# A minibinder on the strand and helix of an Lrp/AsnC regulator

The binder covers a β-strand of its target, an Lrp/AsnC family transcriptional regulator, along with the neighbouring helical surface and loops. The 69-residue minibinder pairs its second strand with the target's strand and lays its second helix alongside.

Target sequence: MPSTGRPQAAAGAHPPGGEPLDEVDRRILAALVEDARITNKQLSEIVGIAPSTALMRTRALSERGIITGFEAKVDLAAVGRNVQALISVRLRAHDRDQIDSFTARVPQLPGVLATFHTSGAVDYLLHIAVGSTEELRDWVLDNLATDPVVGHTETTLVFERIPGPGPLPA

Starting binder: SPVFVVDVTKGDKEDVIRQVKKVQKKIREYRKKNGPSASFAVKIISEQGTAELLRLALDLILSFLEELQ

All structures and outcomes here come from computer prediction, and no binding has been measured. Each mutant is compared with the baseline, meaning the best design so far, and its replacements carry forward only if it becomes the new baseline.

## The end of the binder's helix

Problem: Suppose someone swaps in E47T/E66Q. Is that a predicted upgrade for binding?

Solution: No, a predicted downgrade. Binder Glu66 hydrogen-bonds to and rests against target Thr133, while Glu47 only grazes target Gly151 and His152. The mutant cannot be placed reliably on the target, so the cause is unclear.

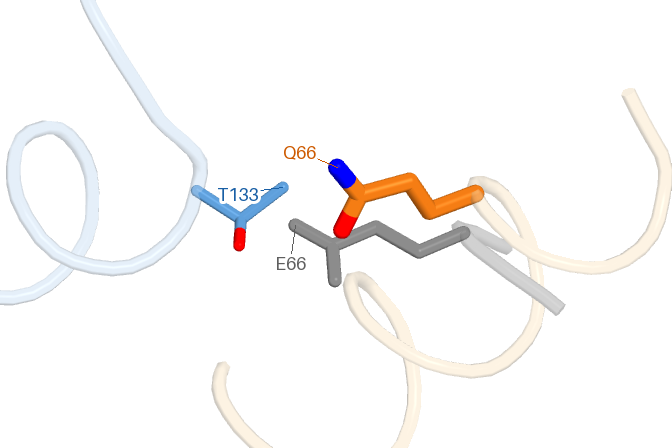
E66Q is shown beside target Thr133, with the old side chain gray, the new one orange and the target blue. Dashes in these pictures mark polar contacts in a single prediction; the text counts only contacts that most of the models share.

Problem: Could L62Y/E66D boost the binder's modelled affinity?

Solution: No, it is predicted to reduce binding. Binder Leu62 nestles among target Thr133, Leu136 and Leu157, where tyrosine may be too bulky. Aspartate shortens the side chain reaching Thr133, but without a dependable pose neither replacement can be blamed.

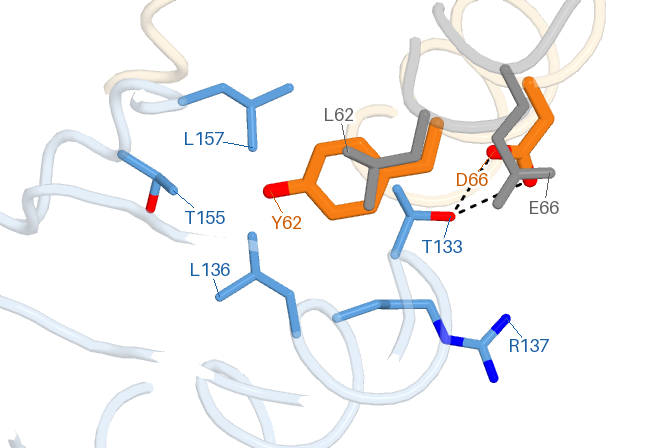
L62Y/E66D is shown with target Thr133, Leu136, Arg137, Thr155 and Leu157.

Problem: Does L62I/E66I improve predicted binding?

Solution: No, it makes predicted binding worse. Isoleucine branches closer to the backbone than binder Leu62 and cannot reproduce Glu66's side-chain hydrogen bond to target Thr133. Either could matter, though the new contacts are uncertain.

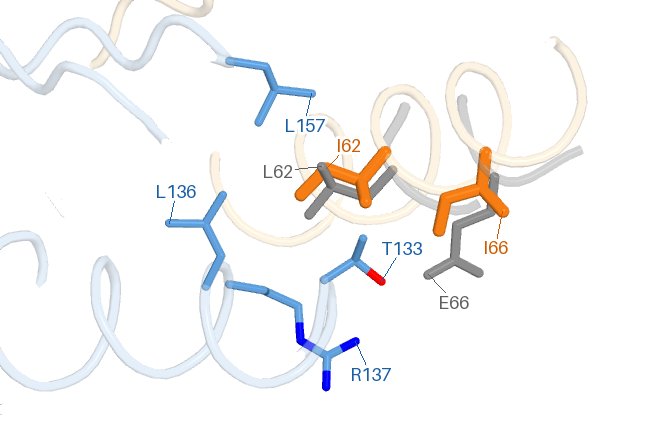
L62I/E66I is shown with target Thr133, Leu136, Arg137 and Leu157.

## The paired strands and their neighbours

Problem: Is F40M/I45K/L54F expected to bind less well than the baseline?

Solution: Yes, weaker binding is predicted. Binder Phe40, Ile45 and Leu54 lean on target Phe159, Glu154 and Leu141, respectively. Lysine might complement Glu154, but the mutant has no settled pose to show such a pairing.

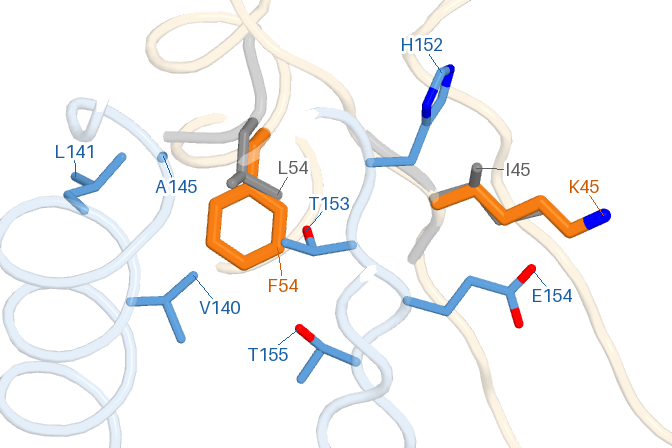
L54F and I45K appear near target Val140, Leu141, Ala145 and Glu154.

Problem: Is A41L/K43Y/Q48L likely to gain or lose predicted affinity?

Solution: It is predicted to lose a great deal. Tyrosine cannot keep binder Lys43's salt bridge to target Glu154, and leucine removes Gln48's polar group beside target Arg92 and Pro148. Binder Ala41, hardly in contact, also grows. Any of these might contribute, as no clear complex emerges.

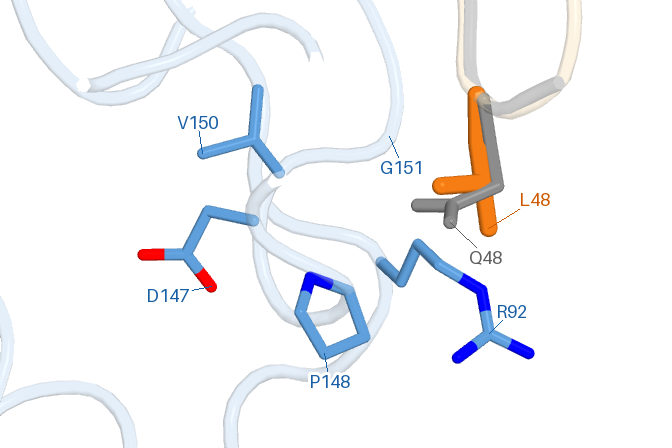
Q48L is shown with target Arg92, Asp147, Pro148, Val150 and Gly151.

Problem: What would you expect I44T/D59N to do to binding strength, if anything?

Solution: Probably weaken it, by prediction. Asparagine lacks the charge for binder Asp59's salt bridge to target Arg137. Binder Ile44 bonds to target Thr155 through its backbone, which threonine could also do, although the mutant's placement is unresolved.

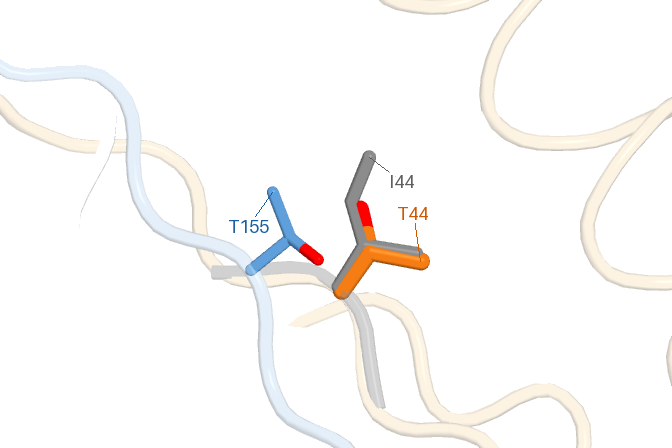
I44T is shown opposite target Thr155.

Problem: Suppose someone introduces I44K/E47R/A51K. Would modelled binding get an upgrade?

Solution: No, a large predicted downgrade, with no trustworthy pose. Positive charges arrive on the binder's pairing strand and at Ala51, which brushes target Leu141 and Ala145. Long, charged side chains plausibly fit poorly beside such nonpolar groups.

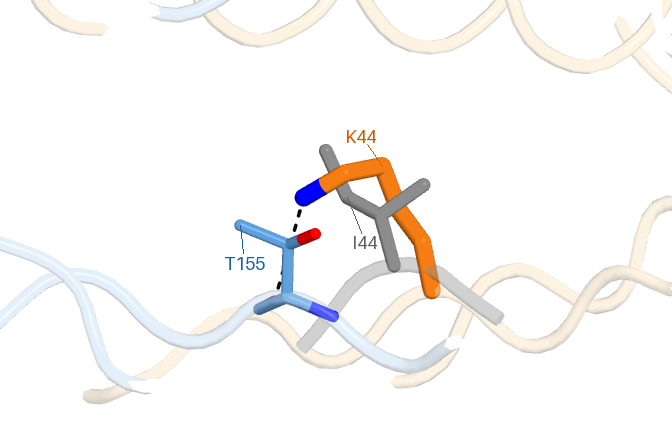
I44K is shown opposite target Thr155.

Problem: Could K43Y/A51H boost computed affinity?

Solution: No, computed binding drops sharply. The binder again gives up the charge that pairs with target Glu154 and enlarges Ala51. Lost attraction and crowding are both possible, but the new geometry is too uncertain to tell.

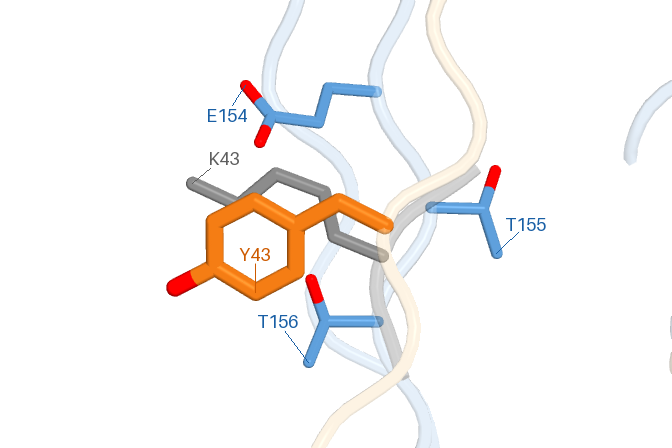
K43Y is shown with target Glu154, Thr155 and Thr156.

## The helical face and the strand beside it

Problem: Does A41K/S46Q/L58R improve modelled binding?

Solution: No, it makes modelled binding far worse. Binder Leu58 lies against target Arg137 and Val140, so arginine there could bury a charge beside a like charge. Two small strand residues also grow, and no reliable pose separates these effects.

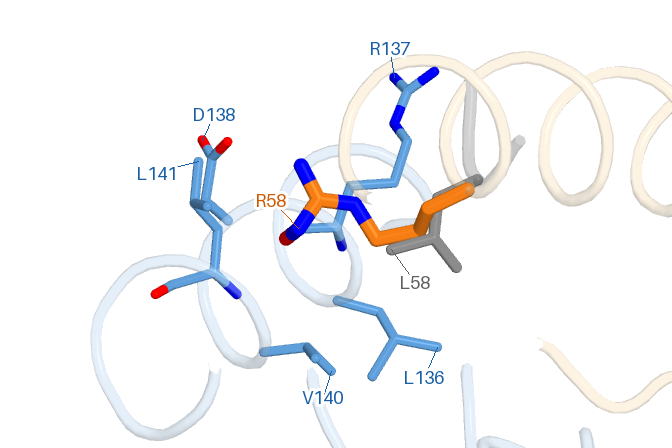
L58R is shown with target Leu136, Arg137, Asp138, Val140 and Leu141.

Problem: Is weaker binding expected from K43R/L58V?

Solution: Yes, much weaker binding is predicted. Arginine keeps the charge facing target Glu154 but changes its shape, while valine may be too short to reach target Val140. Both ideas are inferences, since the mutant finds no convincing placement.

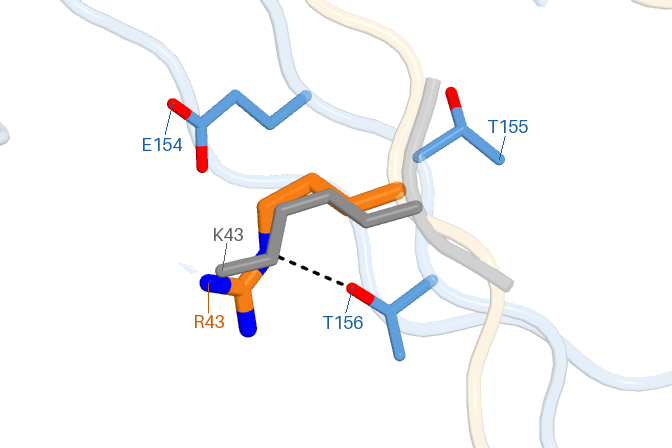
K43R is shown with target Glu154, Thr155 and Thr156.

Problem: Should L54I/R55Y/L65A be expected to gain or lose affinity?

Solution: It is expected to lose heavily. Binder Leu54 and Arg55 both touch target Leu141, and Leu65 covers target Leu157. Tyrosine removes a like charge near target Arg137, but disturbed packing may outweigh that relief. The new contacts remain undetermined.

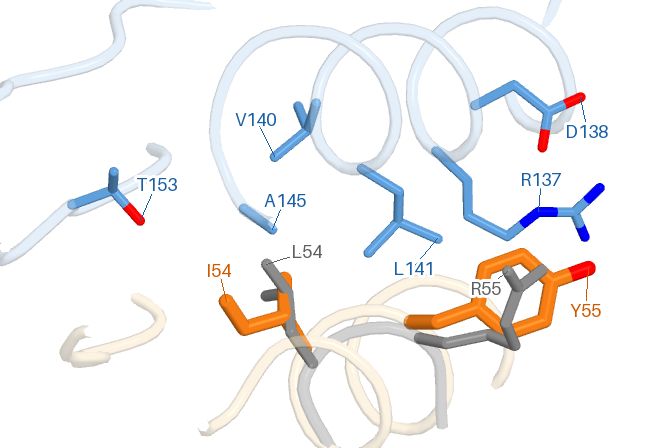
R55Y and L54I, laid onto the baseline's pose, appear near target Arg137, Asp138, Val140 and Leu141.

Problem: What effect on binding would you expect from S46A/L58F/E66D?

Solution: It is predicted to strengthen binding, and this mutant becomes the baseline. Binder Phe58 keeps leucine's contacts with target Arg137 and Val140 and also reaches Leu136 and Thr155, suggesting that the ring better fills the space between helix and strand. Binder Ala46 retains its backbone pairing with target Thr153 and adds a backbone hydrogen bond to His152. Binder Asp66 still bonds to target Thr133, though near the like-charged Glu134.

Elsewhere, binder Arg55 gains a salt bridge to target Asp138, while Leu62 and Leu65 lose contact with target Leu136 and Leu157, respectively. No single replacement can take the credit.

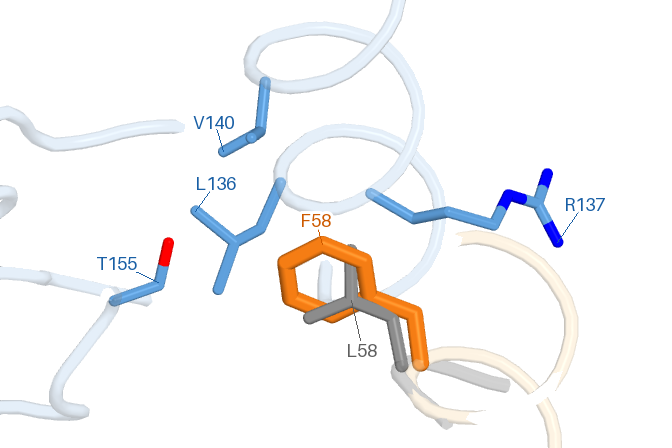
L58F is shown with target Leu136, Arg137, Val140 and Thr155.

Problem: Suppose someone swaps in S39P/I44V/E52D. Is a binding upgrade predicted?

Solution: Yes, a predicted upgrade, and all three replacements join the baseline. Binder Val44 keeps the backbone bond to target Thr155, and positions 39 and 52 make no lasting target contact before or after. The contacts do not explain the gain.

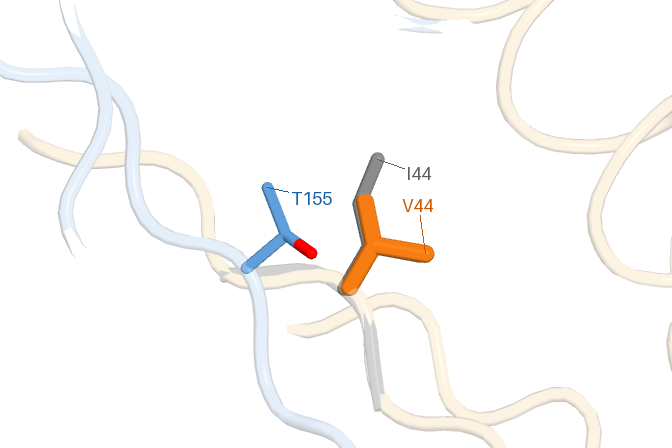
I44V is shown opposite target Thr155.

## The binder's loop and its flanking strand and helix

Problem: Could E47D/Q48Y/L62G boost predicted affinity?

Solution: No, predicted binding stays about level, so the baseline stands. Binder Asp47 gains a hydrogen bond to target His152, Tyr48 adds contact with target Pro148, and Phe58 picks up target Leu136 again. However, Gly62 gives up leucine's packing against target Thr133 and Leu157, and binder Asp66 lets go of Thr133. Gains and losses may cancel.

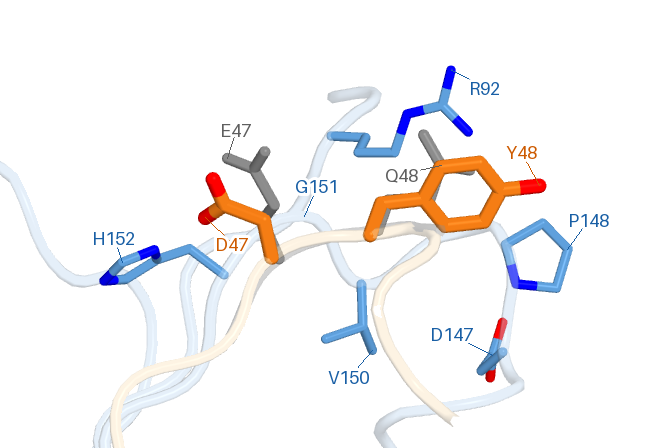
Q48Y and E47D appear with target Arg92, Pro148, Gly151 and His152.

Problem: Does Q48Y/L62G improve computed binding?

Solution: No, the computed effect is roughly neutral, and neither replacement is kept. Binder Tyr48 lies against target Arg92, Asp147 and Pro148, while positions 62 and 66 lose the same contacts as in the previous mutant. The similar outcome suggests that E47D and its hydrogen bond add little.

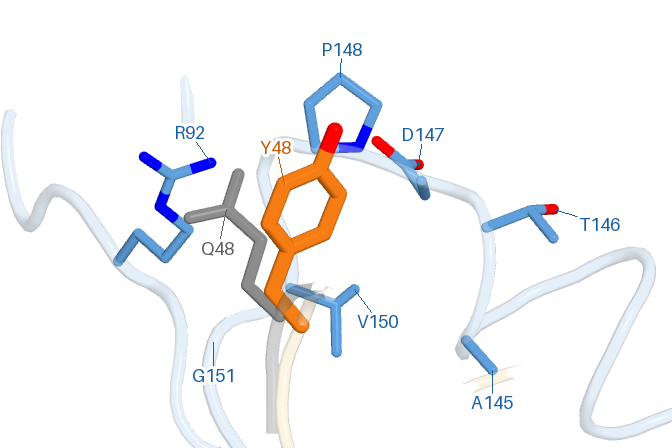
Q48Y is shown near target Arg92, Asp147, Pro148 and Gly151.

Problem: Is A41S/Q48Y expected to bind less well than the baseline?

Solution: No, better binding is predicted, and this mutant becomes the baseline. Binder Ser41 hydrogen-bonds to the backbone of target Leu157, which alanine's side chain cannot do. Binder Tyr48 spreads over target Arg92, Pro148 and Gly151 and keeps its backbone bond to Gly151. Aromatic rings suit arginine and proline surfaces, and this time the helix keeps its hold on target Thr133. Either replacement, or both, may supply the gain.

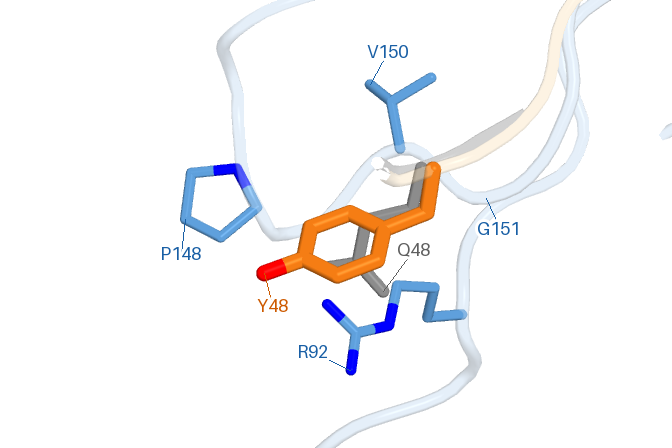
Q48Y is shown with target Arg92, Pro148, Val150 and Gly151.

Problem: Is S41G/Y48E/A51V likely to gain or lose modelled affinity?

Solution: It is modelled to lose a great deal. Binder Glu48 forms a salt bridge with target Arg92 but abandons the packing against Pro148 and Gly151. Binder Gly41 loses the bond to target Leu157, and Arg55 its bridge to target Asp138. Binder Val51 reaches target Thr146 as well as Ala145, perhaps nudging the helix. The new contacts apparently cannot repay these losses.

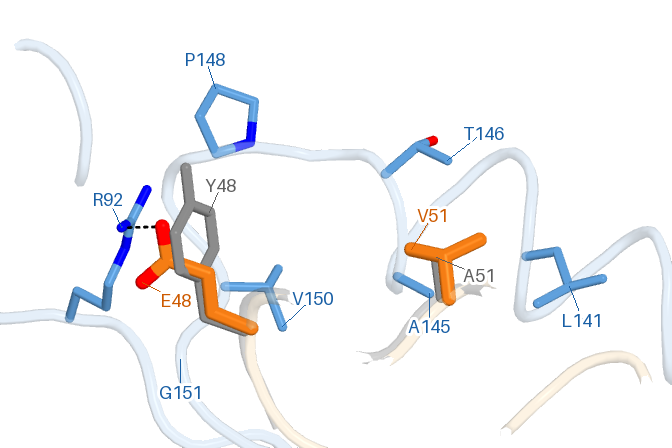
Y48E and A51V appear with target Arg92, Ala145, Thr146 and Pro148.

Problem: What would you expect V42P/L54F to do to binding, if anything?

Solution: It is expected to weaken binding greatly. Binder Pro42 touches target Leu157 and Phe159 but has no amide hydrogen, and Val42's backbone bond to Leu157 disappears, as does Ser41's bond. Binder Phe54 extends beyond target Leu141 to Arg137 and Val140, while Phe58 shifts from Val140 to Leu136. Broken strand pairing and competition between the rings are both plausible causes.

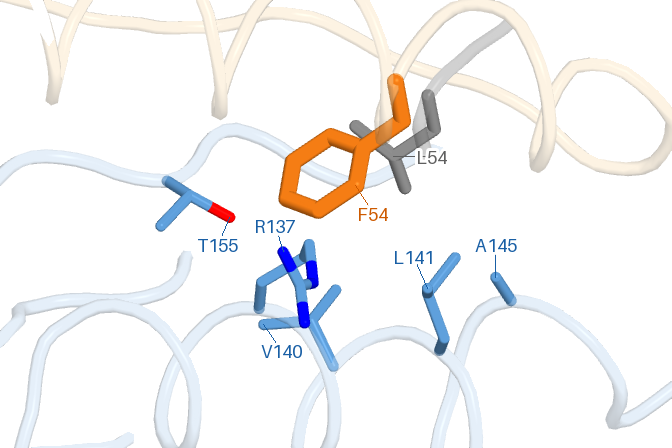
L54F is shown with target Arg137, Val140, Leu141, Ala145 and Thr155.

## The whole interface

The best design carries S39P/A41S/I44V/S46A/Q48Y/E52D/L58F/E66D. It is predicted to bind far better than the start, with a confidently modelled interface.

Final binder: SPVFVVDVTKGDKEDVIRQVKKVQKKIREYRKKNGPSAPFSVKVIAEYGTADLLRLAFDLILSFLDELQ

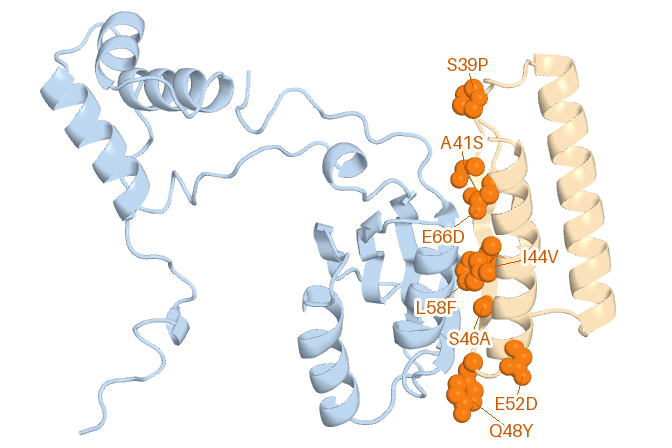
The final complex shows the target in pale blue and the binder in pale orange, with side chains that differ from the start as orange spheres.

The predictions favor continuous backbone pairing, with binder positions 42, 44, 46 and 48 bonded to target Leu157, Thr155, Thr153 and Gly151. Along this edge they favor a small hydrogen-bonding residue at 41, lysine at 43 facing target Glu154, compact nonpolar residues at 44 and 46, and tyrosine at 48 against target Arg92 and Pro148.

On the binder's helix, they favor alanine at 51, leucine at 54 against target Leu141, and an aromatic ring at 58 over target Val140. Binder Arg55 and Asp59 pair with target Asp138 and Arg137, while Leu62 and Asp66 hold target Thr133.

The predictions argue against proline at binder position 42, larger residues at 51, positive charge at 44 or 58, and replacing Lys43 or Leu54. Because every mutant combines replacements, these preferences for individual positions remain inferences.